Mutations in a Minibinder Against a Chitinophaga Transferase

The target is a 4'-phosphopantetheinyl transferase superfamily protein from Chitinophaga: MIGNDVVDLQLAAVESNWRRKGYLHKIFSPEEQLLIGQATDPDRMVWLLWSAKEAAYKIIHRDTRQRIYAPLQYRVQLSGADAGMVQYQDRQYPFRTVVTGSCLHTIAVALADWWPQVVYCQQPGEELLKDEAGVPFIRDKAGGEVWPASVSHHGHYRETVSLKT

The starting binder has 87 residues: QHRYDESRASAAARELAARLFREIAAALDAGDTERLNELLKELDRSEAGPEAVVVIYHRLDEEQRSRLQKAAFINGFDRLLEALQRA

A model of the two together, with the target as the first chain:
């Protein structure tokens, strides 16, 4: 199981009013709000934390199907500047964030051992398809093998990842 | 599989959702943030809007749902965001 989220940081900077009074506490725990307030770049921290929750939510929603997105139930713990864990109930989801130019891209996996099996971009000879619930997957045209996938689009950026295990 | 029961929504919410669904879905797919904001403002102004946005949310695919939540957060649609976050 894999999830991703992209944020166009330039677009987010002109669209977002996350500094509005009372707004952050609807999404972020007190601990996460402290991380935002202490960050050298608070805007980047907001989007890193948001994208981590969103990437993990995709994994959890596919498993449970009965849960509405509730970002306060997802608690982000950093293990470095751009990596960490998302805690949801008794589950933890490792994540990694890469910023390239204005593209902030976060990937979450259900198991840390699966990181070597993560593939960026759709490969030649693969189809990107959706199931009846609108969940993306990759199919190998030649062999018919299928793999979990995740797609995210914001502003100028679109990222596809798959998990080939 | 999860199945949202739309009959639990009011008739006004279901009618509003039906009226706006195609335009919201098209704006999400196109990345048309200006049009999406206009449609979300219409929902936000409506008494039935919070319930209607939940109806719309459950009709969307995974990528569209993610983008709708992000748009509600980015653009400060508090009533809609809270409705989408209900546990």
């Amino acid at each position: 199981m894999i999830g991703n989220d992209v944020v166009d940081l330039q677009l987010a900077a002109v669209e977002s009013n996350w500094r509005r009074k009372g707004y952050l506490h609807k999404i972020f725990s007190p601990e996460e709000q402290l991380l935002i307030g202490q960050a050298t770049d608070p805007d980047r921290m907001v989007w890193l934390l948001w994208s981590a929750k969103e990437a993990a939510y995709k994994i959890i929603h596919r498993d449970t199907r009965q849960r509405i997105y509730a970002p306060l139930q997802y608690r982000v713990q950093l293990s470095g500047a751009d990596a960490g864990m998302v805690q949801y109930q008794d589950r933890q989801y490792p994540f990694r964030t890469v910023v390239t130019g204005s593209c902030l891209h976060t990937i979450a996996v259900a198991l840390a051992d699966w990181w070597p099996q993560v593939v960026y971009c759709q490969q030649p000879g693969e189809e990107l398809l959706k199931d009846e619930a609108g969940v993306p997957f990759i199919r190998d045209k030649a062999g018919g093998e299928v793999w979990p996938a995740s797609v995210s689009h914001h502003g100028h950026y679109r990222e596809t990842v798959s998990l080939k295990t | 599989q999860h199945r949202y029961d739309e009959s639990r929504a009011s008739a006004a919410a279901r009618e509003l959702a039906a009226r706006l669904f195609r335009e919201i879905a098209a704006a999400l797919d196109a990345g048309d943030t200006e049009r999406l904001n206009e449609l979300l403002k219409e929902l936000d102004r409506s008494e039935a809007g919070p319930e209607a946005v939940v109806v719309i949310y459950h009709r969307l695919d995974e990528e569209q749902r993610s983008r709708l939540q992000k748009a509600a957060f980015i653009n400060g649609f508090d009533r809609l965001l809270e409705a989408l976050q209900r546990a």

The site has a hydrophobic patch formed by target Y23, I27, W47 and W50, with Y69 and P71 alongside. Around it lie charged target residues, including D5, E15, R20, K26, E54 and K130. The binder meets this surface mainly with helix 4, helix 5 and the adjoining loops.

All structures and outcomes here are computed predictions, untested by experiment. Each design is compared with the template, meaning the best design so far.

1. Does N to Y at position 75 enhance predicted affinity over the template? No, it is comparable. Binder N75, in helix 4, only grazes target E15, whereas tyrosine lies against that glutamate and hydrogen bonds to it. The added contact brings no clear benefit, and the template stays.

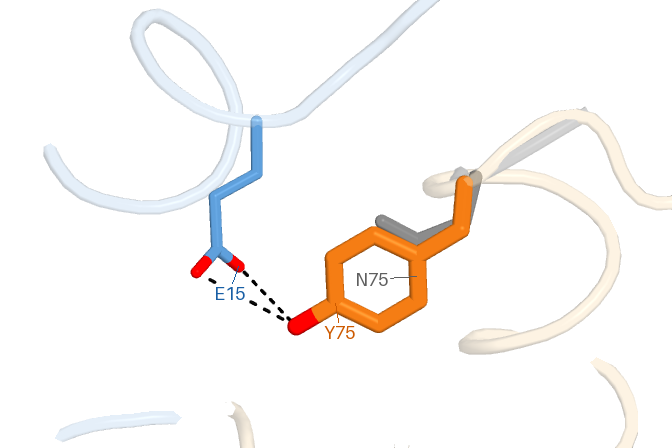
N to Y at position 75 beside target E15, with the old side chain gray, the new one orange and the target blue. Each close-up shows one of several predicted models, with close polar atoms joined by dashes; some don't hold up in repeat predictions, and the text doesn't count them.

2. How does D to P at position 61 look for binding? Very poor: predicted binding deteriorates sharply. Binder D61, in the loop before helix 4, forms a salt bridge with target K130 and rests against G134. With proline, the binder cannot be placed reliably. Losing the charge or constraining the backbone could be responsible, and aspartate is kept.

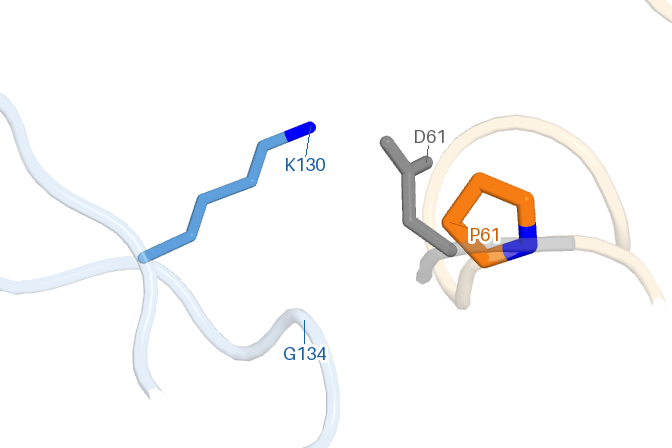
D to P at position 61, with target K130 and G134.

3. Where does L to K at position 81 stand relative to the template? Behind it in predicted binding. Binder L81, in helix 5, sits against target Y23 and I27. Lysine gives up those contacts and brings a positive charge near target K26. The binder shifts, and its F73 leaves target V46 and W47 for Y69 and P71. Lost packing and repulsion probably both contribute, so leucine remains.

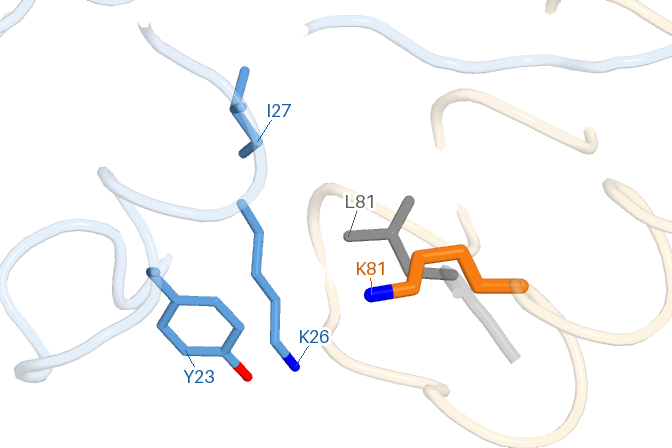
L to K at position 81, with target Y23, K26 and I27.

4. Is affinity expected to rise with N to I at position 75? No, it stays comparable. Isoleucine, like the asparagine it replaces, scarcely reaches target E15. A hydrophobic side chain apparently finds little to bury itself against here, and the template is unchanged.

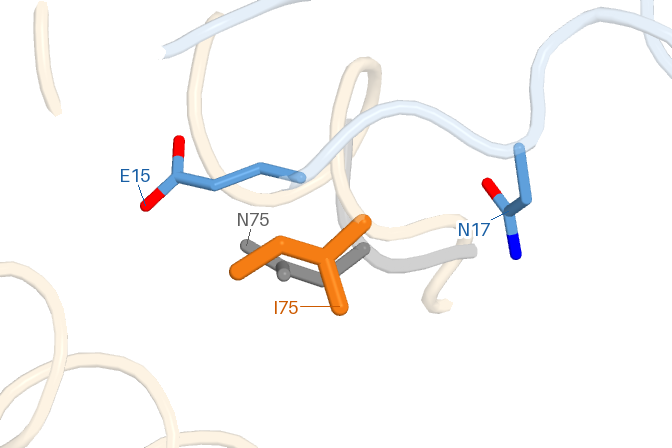
N to I at position 75, with target E15 and N17.

5. What is the outlook for I to F at position 74? Unremarkable, with modelled binding about the same. In helix 4, binder I74 touches target E15, S16 and W47. Phenylalanine exchanges E15 for target A12 and H154, while the backbone hydrogen bond to target N17 survives. Either hydrophobic shape seems to fit, and isoleucine stays.

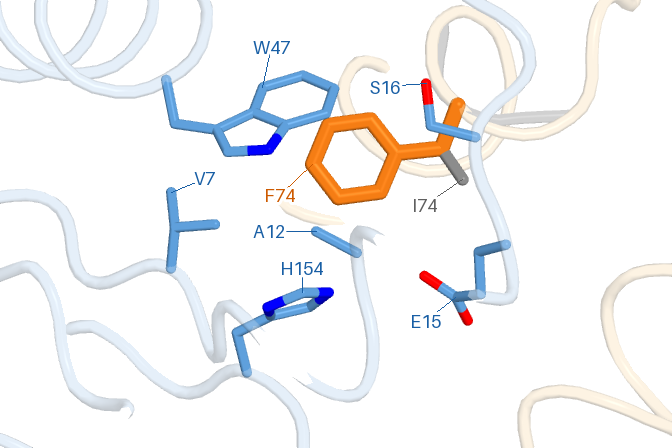
I to F at position 74, with target V7, A12, E15, S16, W47 and H154.

6. Where does a design combining K to E at position 70 and D to A at position 78 stand? Behind the template in predicted binding. Binder K70, in helix 4, pairs with target D5, hydrogen bonds to the V6 backbone and touches W50 and H154. Of these, glutamate keeps the W50 contact but confronts D5 with a like charge. In helix 5, alanine removes the salt bridges from binder D78 to target R20 and K26. Either loss could matter, and neither mutation is kept.

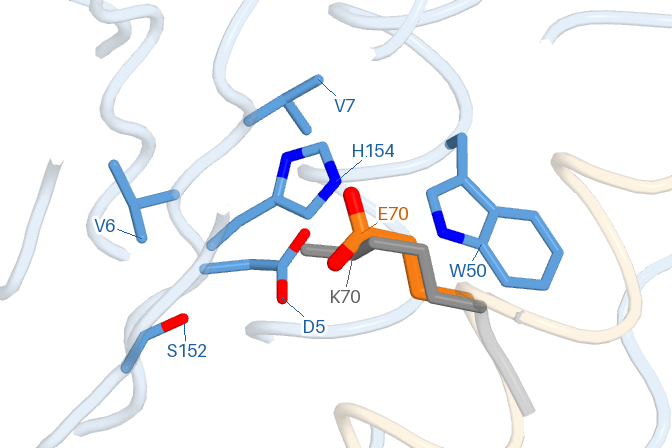
K to E at position 70, with target D5, V6, W50 and H154.

7. Does Q to F at position 85 enhance predicted affinity? Yes, it does. Binder Q85, in the loop after helix 5, touches only target P71. Phenylalanine also reaches target I27, W50 and Y69, so the gain plausibly comes from a broad nonpolar ring covering more of the hydrophobic patch. This design becomes the template.

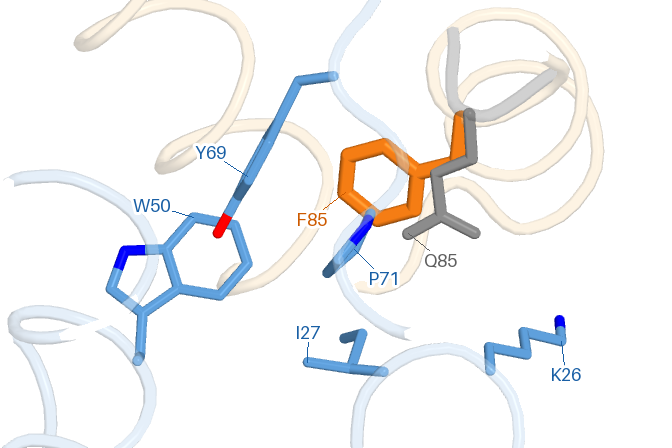
Q to F at position 85, with target K26, I27, W50, Y69 and P71.

8. How does Q to R at position 69 look? Promising: computed binding improves. In the template, binder Q69 of helix 4 lies against target W50 and Y69. Arginine keeps both, adds target Y57 and forms a salt bridge with target E54. A long side chain with a positive tip seems well suited to an acid set among aromatic rings. The mutation is carried forward.

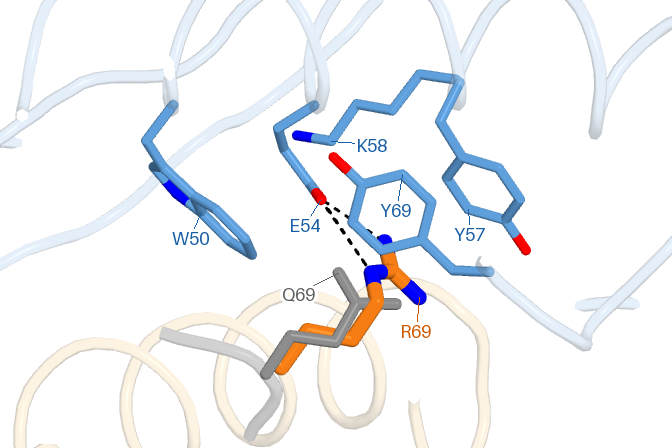
Q to R at position 69, with target W50, E54, Y57, K58 and Y69.

9. Where do R to L at position 69 and F to Y at position 73 together leave the binder? Behind the template in modelled binding. Leucine loses the salt bridge to target E54 and retains only the contact with target Y69. Binder F73, in helix 4, nestles among target Y23, I27, F28, W47 and W50, and tyrosine keeps all but F28. The lost charge pair may hurt, as may a hydroxyl in nonpolar surroundings, but this design cannot separate them. Both mutations are dropped.

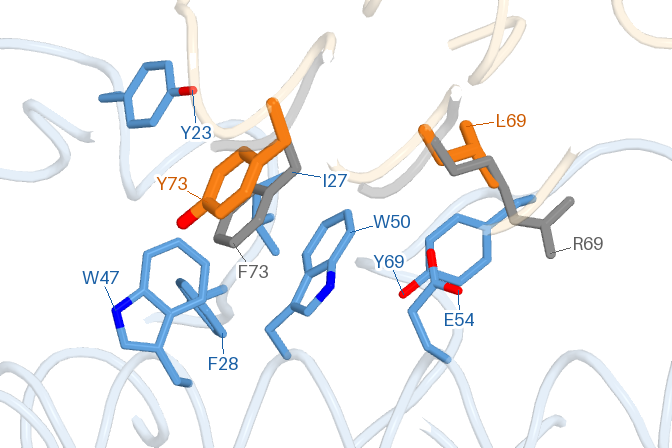
R to L at position 69 and F to Y at position 73, with target Y23, I27, F28, W47, W50, E54 and Y69.

10. Is predicted affinity enhanced by N to Y at position 75 together with E to D at position 82? Yes, it is enhanced. Tyrosine again turns a glancing contact with target E15 into packing and a hydrogen bond. In helix 5, the shorter acid preserves the salt bridge to target K26, and elsewhere binder F73 gains target V46. Tyrosine alone makes little difference in design 1, so the benefit may depend on aspartate, the pairing or the newer template. The contacts do not settle which, and both mutations enter the template.

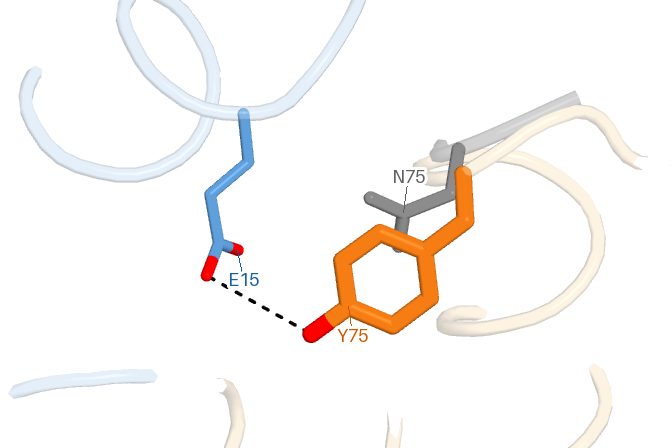
N to Y at position 75, with target E15.

11. How does binding fare with F to M at position 85? Poorly: it is predicted to deteriorate. Methionine holds on to target P71 and picks up K26, but loses the ring's contacts with I27, W50 and Y69. Hydrophobic character alone appears insufficient, and shape probably matters too. Phenylalanine stays.

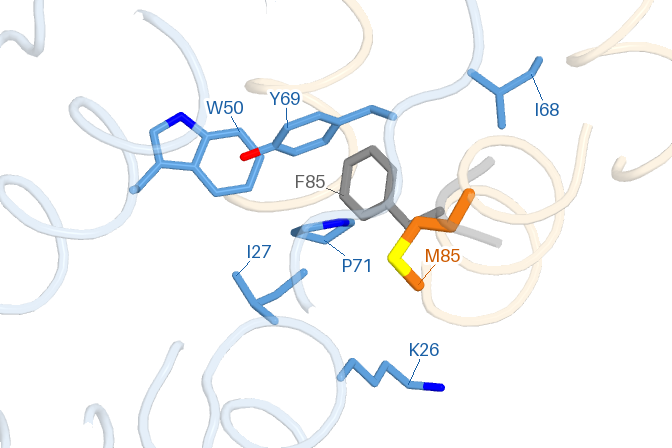
F to M at position 85, with target K26, I27, W50, Y69 and P71.

12. Where does a design with R to Y at position 65 and F to I at position 85 rank? About level with the template in predicted binding. Binder R65, in helix 4, lies against the similarly charged target R67. Tyrosine keeps that contact without the repulsion, adds target Y57 and H61, and hydrogen bonds to the histidine. Isoleucine at 85 loses target I27 and W50, keeps Y69 and P71, and gains K26 and a backbone hydrogen bond with A70. A gain may offset a loss, or both mutations may be neutral. Neither is adopted.

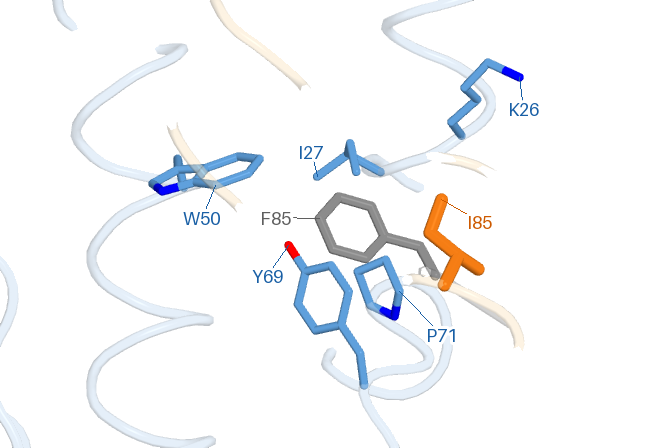
F to I at position 85, with target K26, I27, W50, Y69 and P71.

13. Does F to M at position 73 raise computed affinity? No, it is comparable. Methionine loses target V46 but still touches Y23, I27, F28, W47 and W50, and the backbone hydrogen bond to Y23 persists. A flexible nonpolar chain apparently fills this pocket about as well as a ring. The template retains phenylalanine.

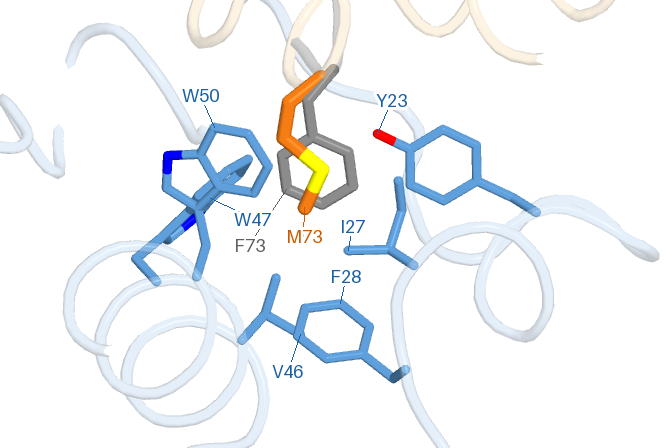
F to M at position 73, with target Y23, I27, F28, V46, W47 and W50.

14. How do D to W at position 61 and D to E at position 78 look together? Very poor, with a large drop in predicted binding. In the template, binder D61 pairs with target K130, and binder D78 with target R20. The mutated binder has no dependable placement, so its new contacts are unknown. Suspicion falls on position 61, given design 2 and the mildness of exchanging one acid for another, though the mutations are not separated. Neither is kept.

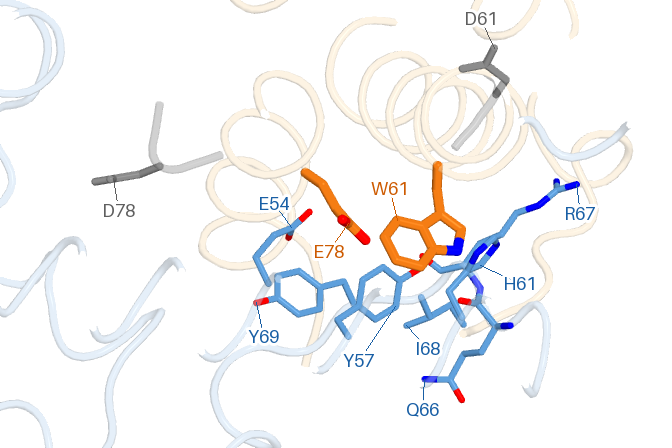
D to W at position 61 and D to E at position 78, laid onto the template's pose, with target E54, Y57, H61, R67 and Y69.

15. Where does D to S at position 78 stand against the template? About level in expected affinity. Binder D78 forms a salt bridge with target R20 and leans on K26, whereas serine merely brushes target Y23 and K26. That bridge seems dispensable, which suggests, without proving, that position 70 drives the loss in design 6. The template stays.

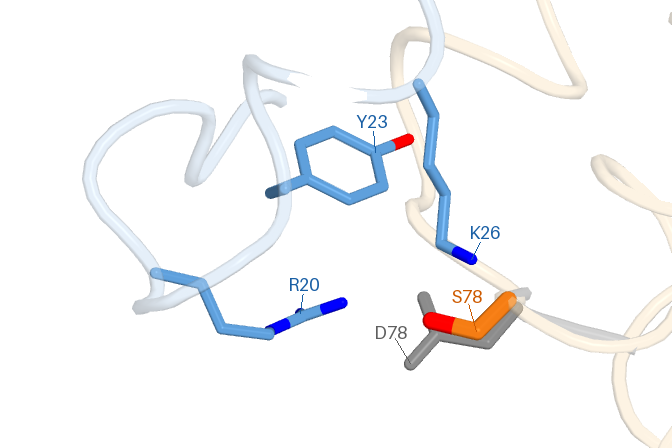
D to S at position 78, with target R20, Y23 and K26.

The best overall is design 10, which differs from the start by R69, Y75, D82 and F85. It is predicted to bind far better than the starting binder, with a confidently modelled interface.

Its sequence is: QHRYDESRASAAARELAARLFREIAAALDAGDTERLNELLKELDRSEAGPEAVVVIYHRLDEEQRSRLRKAAFIYGFDRLLDALFRA

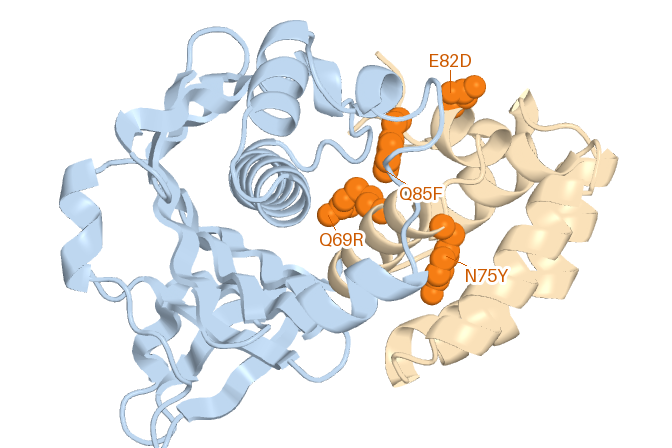
The whole final complex, with the target pale blue, the binder pale orange and side chains that differ from the start as orange spheres.

What, then, does this target want from a binder? The predictions favor nonpolar side chains over its hydrophobic patch: phenylalanine or methionine at binder position 73, isoleucine or phenylalanine at 74, leucine at 81 and phenylalanine at 85. Isoleucine at 85 keeps pace when accompanied by tyrosine at 65, but is untested alone. Around that core, they favor complementary charges: binder R69 against target E54, binder D61 against target K130 and, less certainly, binder K70 against target D5. Binder Y75 and D82 are favored as a pair, while position 78 tolerates serine.

The predictions argue against proline at binder position 61, lysine at 81, and glutamine or methionine at 85. Tryptophan at 61, glutamate at 70, leucine at 69 and tyrosine at 73 also look risky, although each appears only alongside another mutation.